The target is the polyhydroxyalkanoic acid system protein from Ferrimonas.

Target sequence: MTSIHIQRNHQMGHQGIRDLSERVASELAHRYQIRWRWQGNELRFKRAGASGLLLPETELITVQMKLGLVLMPMAKVIEIEIESQLDALLARQQV

Starting antibody Fv, with heavy and light chains each numbered sequentially: VH: EVKLEESGGGLVQPGGSLKLSCAASGFTGGLVYMSWVRQTPDKRLELVAATYYYYDYEYYPDSVKGRFTISRDRAKNTLYLQMSSLKSEDTAMYYCTRVVYSFNELSTYWGQGTLVTVSA VL: DIVMTQSQKFMSTSVGDRVTVTCKASQNIGFQLAWYQQKPGQSPKGLIYSADDRESGVPDRFIGSGSGTDFTLTISNVQSGDLAEYFCQQDLNPNQTFGAGTKLELK

Co-folded model of the target and the binder:
Amino acid sequence: MTSIHIQRNHQMGHQGIRDLSERVASELAHRYQIRWRWQGNELRFKRAGASGLLLPETELITVQMKLGLVLMPMAKVIEIEIESQLDALLARQQV
Amino acid sequence: EVKLEESGGGLVQPGGSLKLSCAASGFTGGLVYMSWVRQTPDKRLELVAATYYYYDYEYYPDSVKGRFTISRDRAKNTLYLQMSSLKSEDTAMYYCTRVVYSFNELSTYWGQGTLVTVSA
Amino acid sequence: DIVMTQSQKFMSTSVGDRVTVTCKASQNIGFQLAWYQQKPGQSPKGLIYSADDRESGVPDRFIGSGSGTDFTLTISNVQSGDLAEYFCQQDLNPNQTFGAGTKLELK
């Protein structure tokens, strides 16, 4: 359990989900001290012991993460937190 | 000062048993991943057992599964490796290690090692 | 199991040089790669975690890079004390496999 994979549908359009991706990344960077950047259409992020990407697509957004073994006990907590933040932001934007 | 010190190595015949100990001192807080890593005479490194300081978890590679058991005594801050059914290919220097995650930083620590020789 | 391959077993260098040690994973491990240094007669010492983060006290001349399957450890301005064996290790799967090592020697 050292990998996390989350997908969600959305109706925000490509630019909308890219803007949301930046907001998610910026909030996580402030709260959890992650580094992030765009690499093409992938928003890549990294911190000590963890790394991943956000892939915004026209109707889909994907989050993938890999965790080092020292963080494995936190994997489920991390996954739930990311799902909660993503779902909350998606709900506000699509209502 | 953070220190790991292994003991319990020695010469043992094939089929024999040995218990290794790793005393730790100077560690504070954080997530702590603990393991035994062996270095064979050809200098190759292999994980042989792993656990966490605060969580129940054990991992063994197939090469030692069923023969080796990792355990810990948190009151003594000591990690153990019980080895049984020893084979000549188990001959190696055995290191205990810790990976400590704290304050968004990761630190690794290795002891000095204890030699296990399995020969007839 | 994830196989970690260090294709060069030995590398010759001179003090002041820049050398690059390579490590390849048999599958995508993201950034979950560590580098260790082992000097003759000593236990291994952690250098790099998460592919490019130096452990505390590791000199800036040790630079880790890469992600996915291809990783490097670059040592700039090689010192005599850097003559050691270098091992990579994946930290993604519980069987945290090591590369076979690359020994850095003086010319």

All structures and effects on binding are computed predictions rather than measurements.

In the first round, introducing heavy Y33H and light N93P sharply lowers predicted affinity. Heavy Y33 packs against target L69 and V70 in the starting design, while light N93 only grazes target L69. The variant has no reliable pose, so the cause is uncertain: histidine offers less hydrophobic surface, and proline may distort CDR-L3. The starting design remains the baseline.

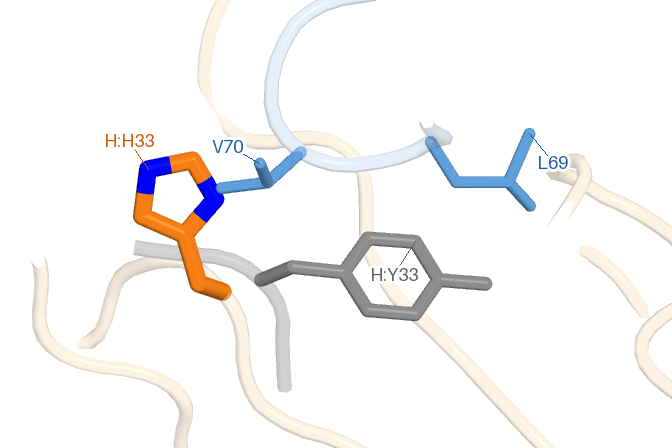
Heavy Y33H, overlaid on the earlier pose beside target L69 and V70, with the old side chain gray, the new one orange and target residues blue. In every panel, a dashed line is a polar contact in that particular model; the text follows the consensus of the predictions, so the two can differ.

Light N93S leaves the modelled interface about as strong as before. Serine, like asparagine, makes only marginal contact with target L69, which suggests that this side chain contributes little. Nearby, light D91 loses its packing on target G68 and a hydrogen bond to the L69 backbone at no evident cost. The mutation is not retained.

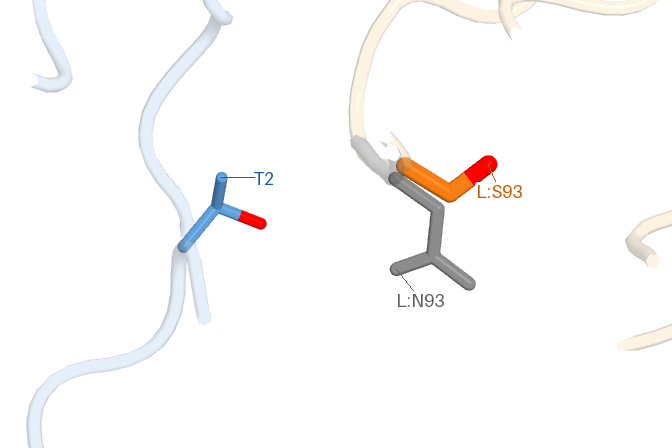
Light N93S, shown with target T2.

Light S50L with light L92Q is expected to weaken binding. In the baseline, light S50 hydrogen-bonds with target K46 and the G49 backbone, and light L92 packs on target K66 while its backbone bonds to target T2. Leucine may crowd the close polar contact at position 50, but the variant cannot be placed with confidence and the two effects cannot be separated. Both are discarded.

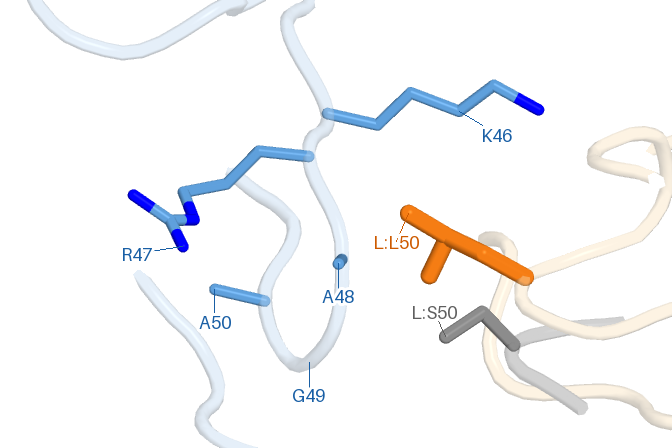
Light S50L beside target residues K46 to A50.

Predicted affinity following light P94F is lower. The CDR-L3 proline scarcely reaches target L69, whereas phenylalanine packs on both L69 and M72. However, heavy Y33 and Y52 lose contact with target V70, and heavy Y52 also leaves M72. In this setting the ring appears to gain its contacts at the heavy chain's expense, and the baseline stands.

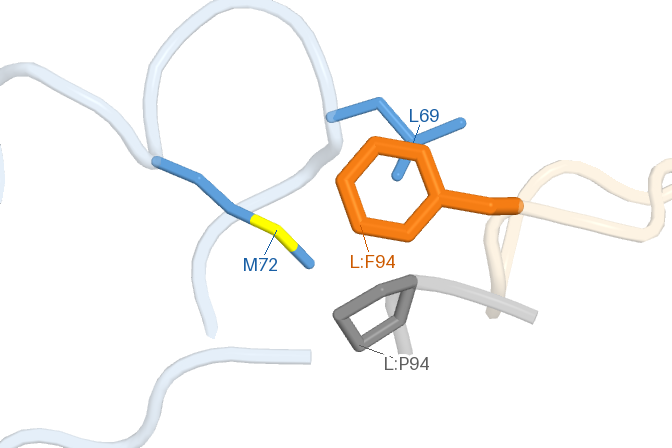
Light P94F with target L69 and M72.

After light Q32Y, the binder is predicted to hold the target more loosely than the baseline does. The CDR-L1 glutamine hydrogen-bonds to the backbone of target K66 and G68 and packs on K66 and L67. Tyrosine trades the G68 bond for packing and adds bonds to target S51. Meanwhile, light F31 leaves target S51, heavy Y33 leaves target V70, and heavy N104 loses its bond to target Q33. The bulkier residue may shift the whole fit, and it is not kept.

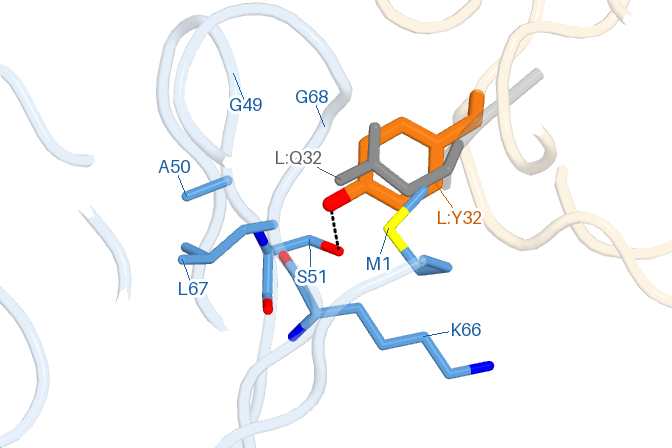
Light Q32Y among target S51, K66, L67 and G68.

For light G30N with light D91G, the computed effect is strongly unfavorable. Light G30 lies at the fringe of the interface near target K66, while light D91 packs on target G68 and pairs backbone to backbone with L69. No dependable pose emerges. Adding glycine could loosen CDR-L3 and removing it could strain CDR-L1, but neither is tested alone. The baseline is unchanged.

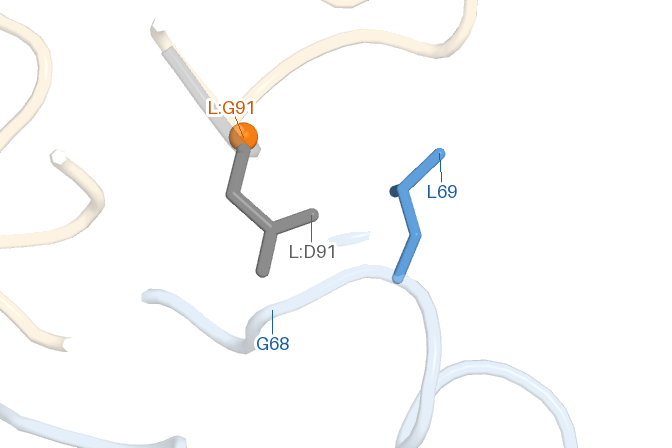
Light D91G, overlaid on the earlier pose beside target G68 and L69.

When heavy L106P and light D53R are introduced, predicted affinity falls steeply. Heavy L106 packs on target V70 in the baseline, and light D53 forms salt bridges with target R35 and K46. The variant's placement is uncertain, but arginine would bring positive charge to an already basic patch, and proline may also bend CDR-H3. Neither is adopted.

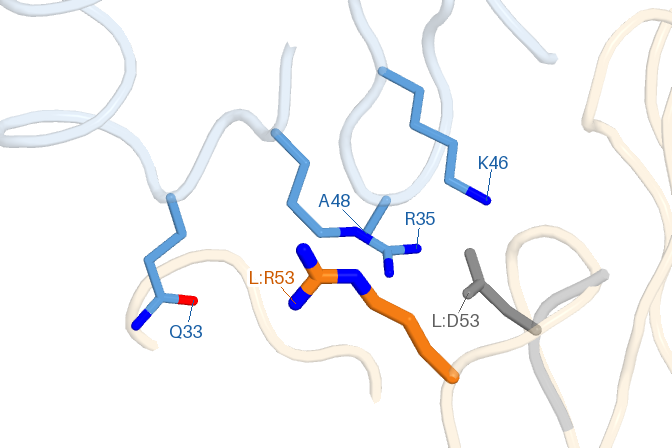
Light D53R near target R35 and K46.

Heavy Y52F with light F31P weakens the modelled interface. Heavy Y52 hydrogen-bonds to the target L69 backbone and packs on L69, V70, M72 and P73, while light F31 covers target K46 and S51. The pair removes a hydroxyl from one site and an aromatic ring from the other. Either loss could matter, and the variant gives no trustworthy pose to distinguish them. The starting design is kept.

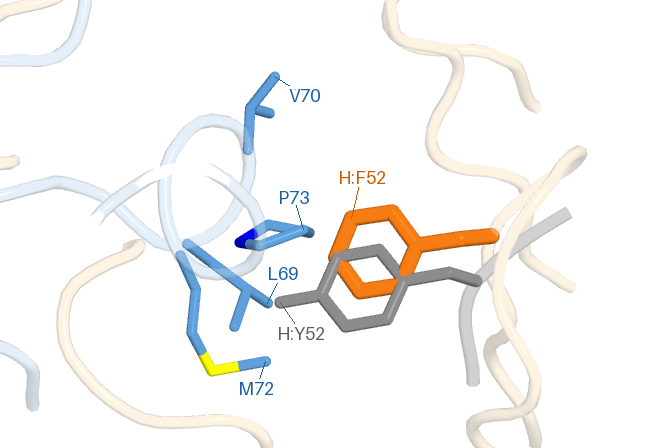
Heavy Y52F with target L69, V70, M72 and P73.

Heavy Y101L with heavy E105I is expected to strengthen binding. Leucine preserves the tyrosine's packing on target V70 and L71 but gives up its contact with A48 and its hydrogen bond to R47. Heavy E105 only brushes target A48, and isoleucine makes no consistent contact. Between the two sites, the heavy F103 backbone now bonds to target R47, and heavy N104 gains packing and a backbone bond at target Q33. The benefit may therefore come from a better-seated CDR-H3, although neither mutation can be credited alone. This variant becomes the baseline.

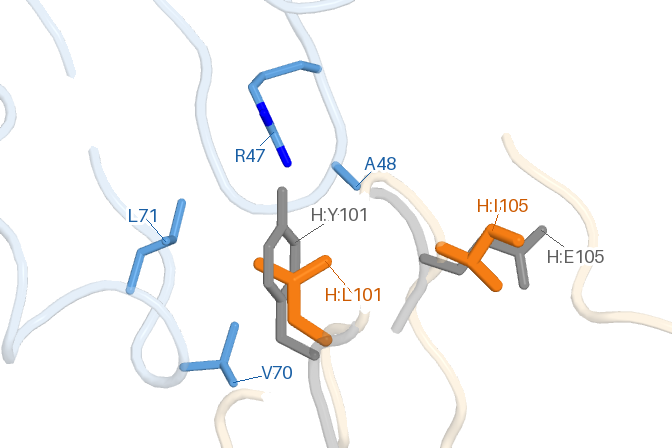
Heavy Y101L and E105I with target R47, A48, V70 and L71.

With heavy V99I and light F31Y, predicted affinity is essentially unchanged. Isoleucine packs on target V70 as valine does, and tyrosine covers target K46 and S51 as phenylalanine does. These conservative changes add no interaction and are not carried forward.

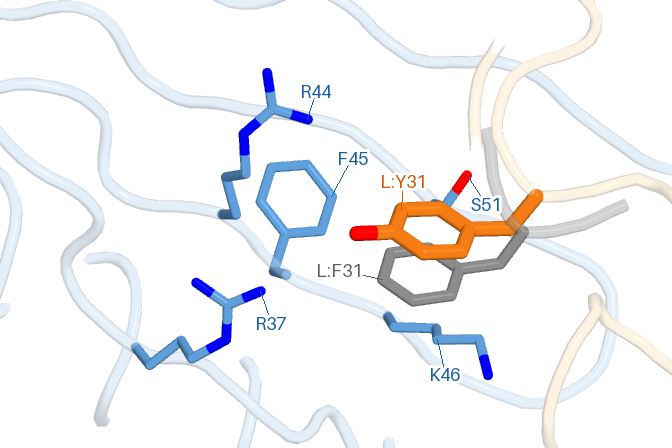
Light F31Y near target K46 and S51.

After heavy N104E and light G30Q, the modelled grip is looser than the baseline's. Heavy N104 hydrogen-bonds with target Q33, R47 and the A48 backbone, whereas glutamate merely packs on Q33. Light Q30 gains a bond to target S51 and packing on K66, but light D91 loses its backbone pairing with target L69. Glutamate lacks asparagine's side-chain donor, which plausibly contributes to the decline. Both mutations are dropped.

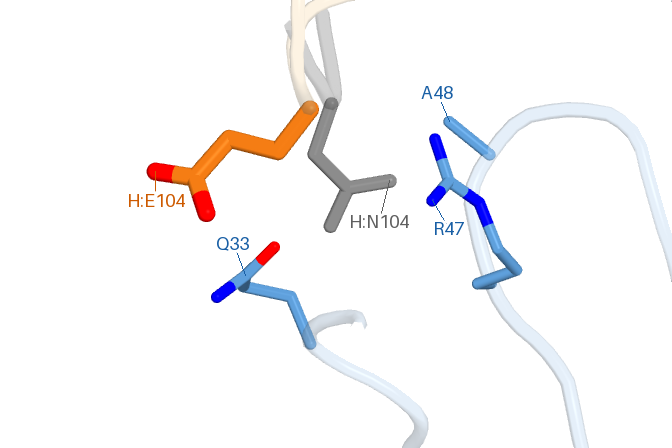
Heavy N104E with target Q33, R47 and A48.

The predicted effect of heavy Y33F with heavy Y57V is strongly unfavorable. Phenylalanine keeps contact with target L69 but not V70, and valine no longer holds the tyrosine's contact with target M72. Heavy L31 picks up V70 and light P94 picks up M72, apparently without compensating. Reduced coverage of this hydrophobic stretch is a likely contributor, and the baseline stays.

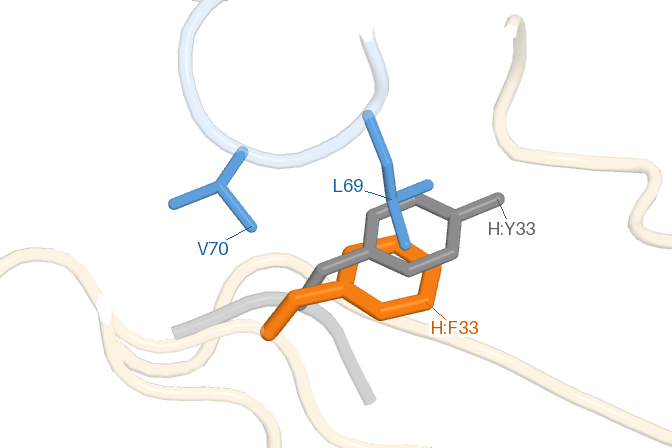
Heavy Y33F beside target L69 and V70.

When light D91Q and light Q96P are introduced, predicted affinity holds. Glutamine keeps the backbone hydrogen bond to target L69, and proline packs on L69 as light Q96 does. The baseline's bond at position 91 thus appears not to require an acidic side chain. The pair is not retained.

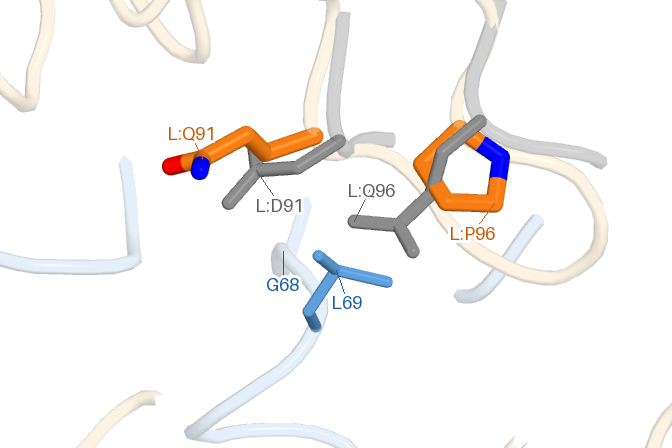
Light D91Q and Q96P with target G68 and L69.

Heavy Y55F with light Q32E strengthens the modelled interface. Phenylalanine retains the packing on target P73, so the hydroxyl seems dispensable. Light Q32 packs on target G68 in this baseline, and glutamate extends the contact to L67. Its charge may suit the neighborhood of target K66, although no salt bridge appears and neither mutation is isolated. Both enter the baseline.

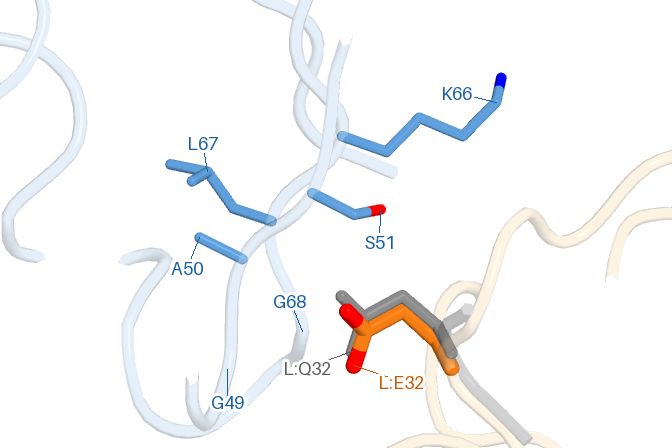
Light Q32E among target K66, L67 and G68.

Heavy N104W with light G30Y is expected to weaken binding. Tryptophan packs on target Q33 but loses the asparagine's hydrogen bonds to Q33, R47 and A48. Tyrosine packs on target K66, which glycine hardly reaches, while light L92 loses that contact. As with glutamate at heavy 104, packing seems a poor substitute for the polar network, though light G30 changes in both rounds. Neither is kept.

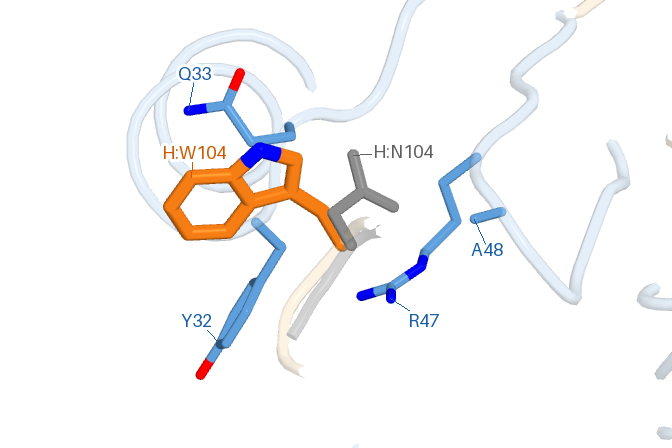
Heavy N104W with target Q33, R47 and A48.

Predicted affinity following heavy F55L and light D52Y is much lower. Leucine still packs on target P73, but tyrosine forfeits the salt bridges of light D52 to target R35 and K46 and keeps only a glancing contact with K46. The lost charge pairing is the more likely cause, and the baseline is unchanged.

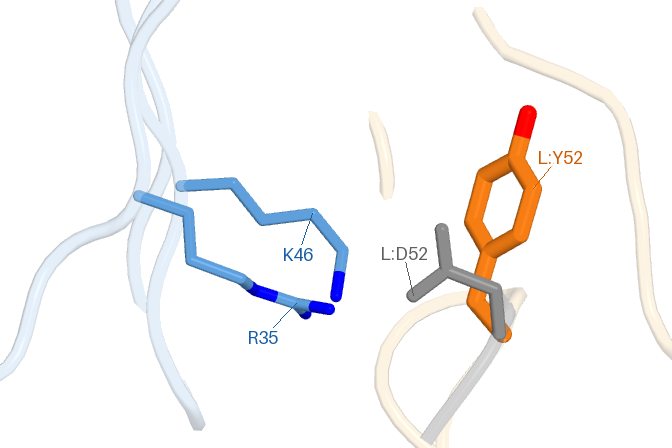
Light D52Y near target R35 and K46.

After light D91R, the binder is predicted to hold the target more tightly than the baseline does. Arginine keeps the backbone bond to target L69 and forms no new contact itself. Light E32 gains packing on target G49, while heavy N104 loses its bond to target R47 and light Y49 leaves target A48. These contacts do not explain the gain. The mutation joins the baseline.

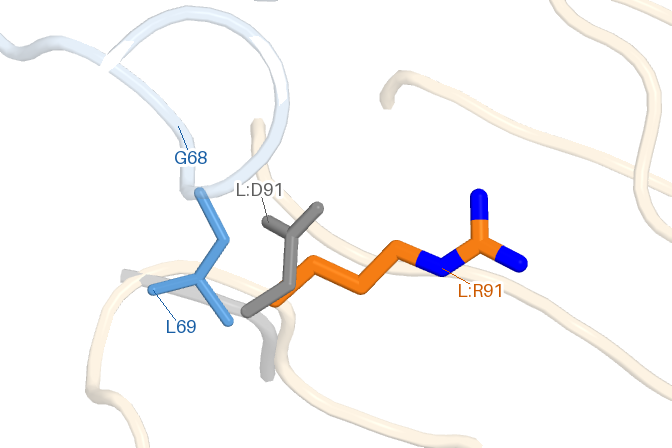
Light D91R with target G68 and L69.

For light N93S with light P94F, the computed effect is neutral. Serine remains peripheral, phenylalanine packs on target L69 as proline now does, and heavy Y57 gains contact with target P73. The ring no longer reaches target M72 or displaces heavy-chain contacts, suggesting that its earlier penalty depends on context. Neither mutation is retained.

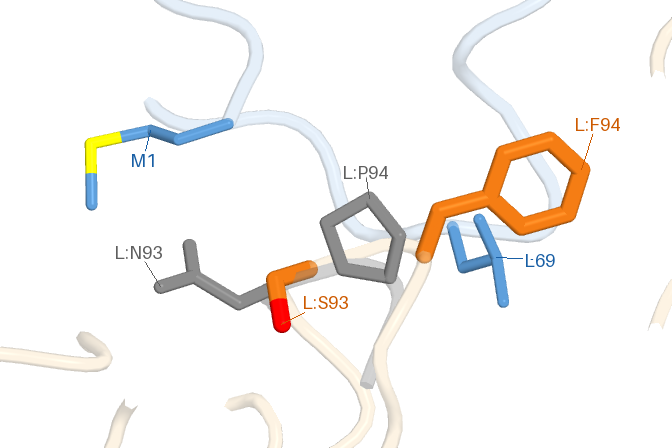
Light P94F and N93S with target M1 and L69.

The best design carries heavy Y55F, Y101L and E105I with light Q32E and D91R. It is predicted to bind far better than the starting design, with a confidently modelled interface.

Final sequence: VH: EVKLEESGGGLVQPGGSLKLSCAASGFTGGLVYMSWVRQTPDKRLELVAATYYYFDYEYYPDSVKGRFTISRDRAKNTLYLQMSSLKSEDTAMYYCTRVVLSFNILSTYWGQGTLVTVSA VL: DIVMTQSQKFMSTSVGDRVTVTCKASQNIGFELAWYQQKPGQSPKGLIYSADDRESGVPDRFIGSGSGTDFTLTISNVQSGDLAEYFCQQRLNPNQTFGAGTKLELK

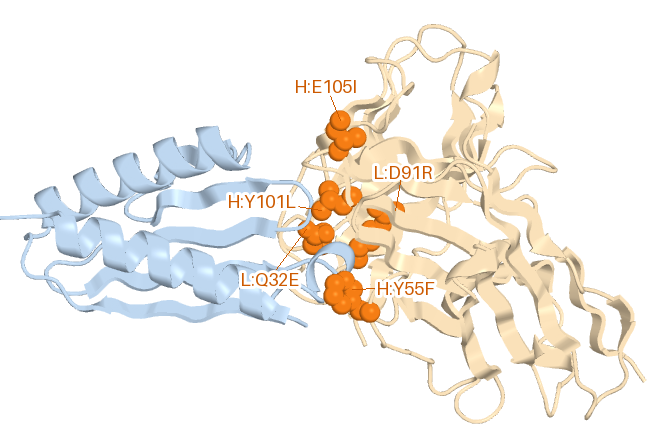
The final complex, with the target pale blue, the binder pale orange and side chains that differ from the start as orange spheres.

The predictions favor a binder that covers the target's hydrophobic L69 to P73 stretch, using tyrosines at heavy 33, 52 and 57, phenylalanine at heavy 55 and leucine at heavy 101, with light 94 and 96 also against L69. The target L69 backbone takes hydrogen bonds from heavy Y52 and from the main chain at light 91, where arginine is preferred. Target R35 and K46 call for acidic side chains at light 52 and 53, flanked by a small polar residue at light 50 and an aromatic ring at light 31. Asparagine at heavy 104 suits target Q33 and the A48 backbone, and glutamate at light 32 fits against target G49 and G68.

The predictions disfavor removing or reversing the CDR-L2 charges, shrinking the aromatic cover, placing tyrosine at light 32, and replacing heavy N104 or light G30. Most of these preferences come from paired mutations and remain inferences. Added bulk offers no predicted advantage when its new contacts displace existing ones.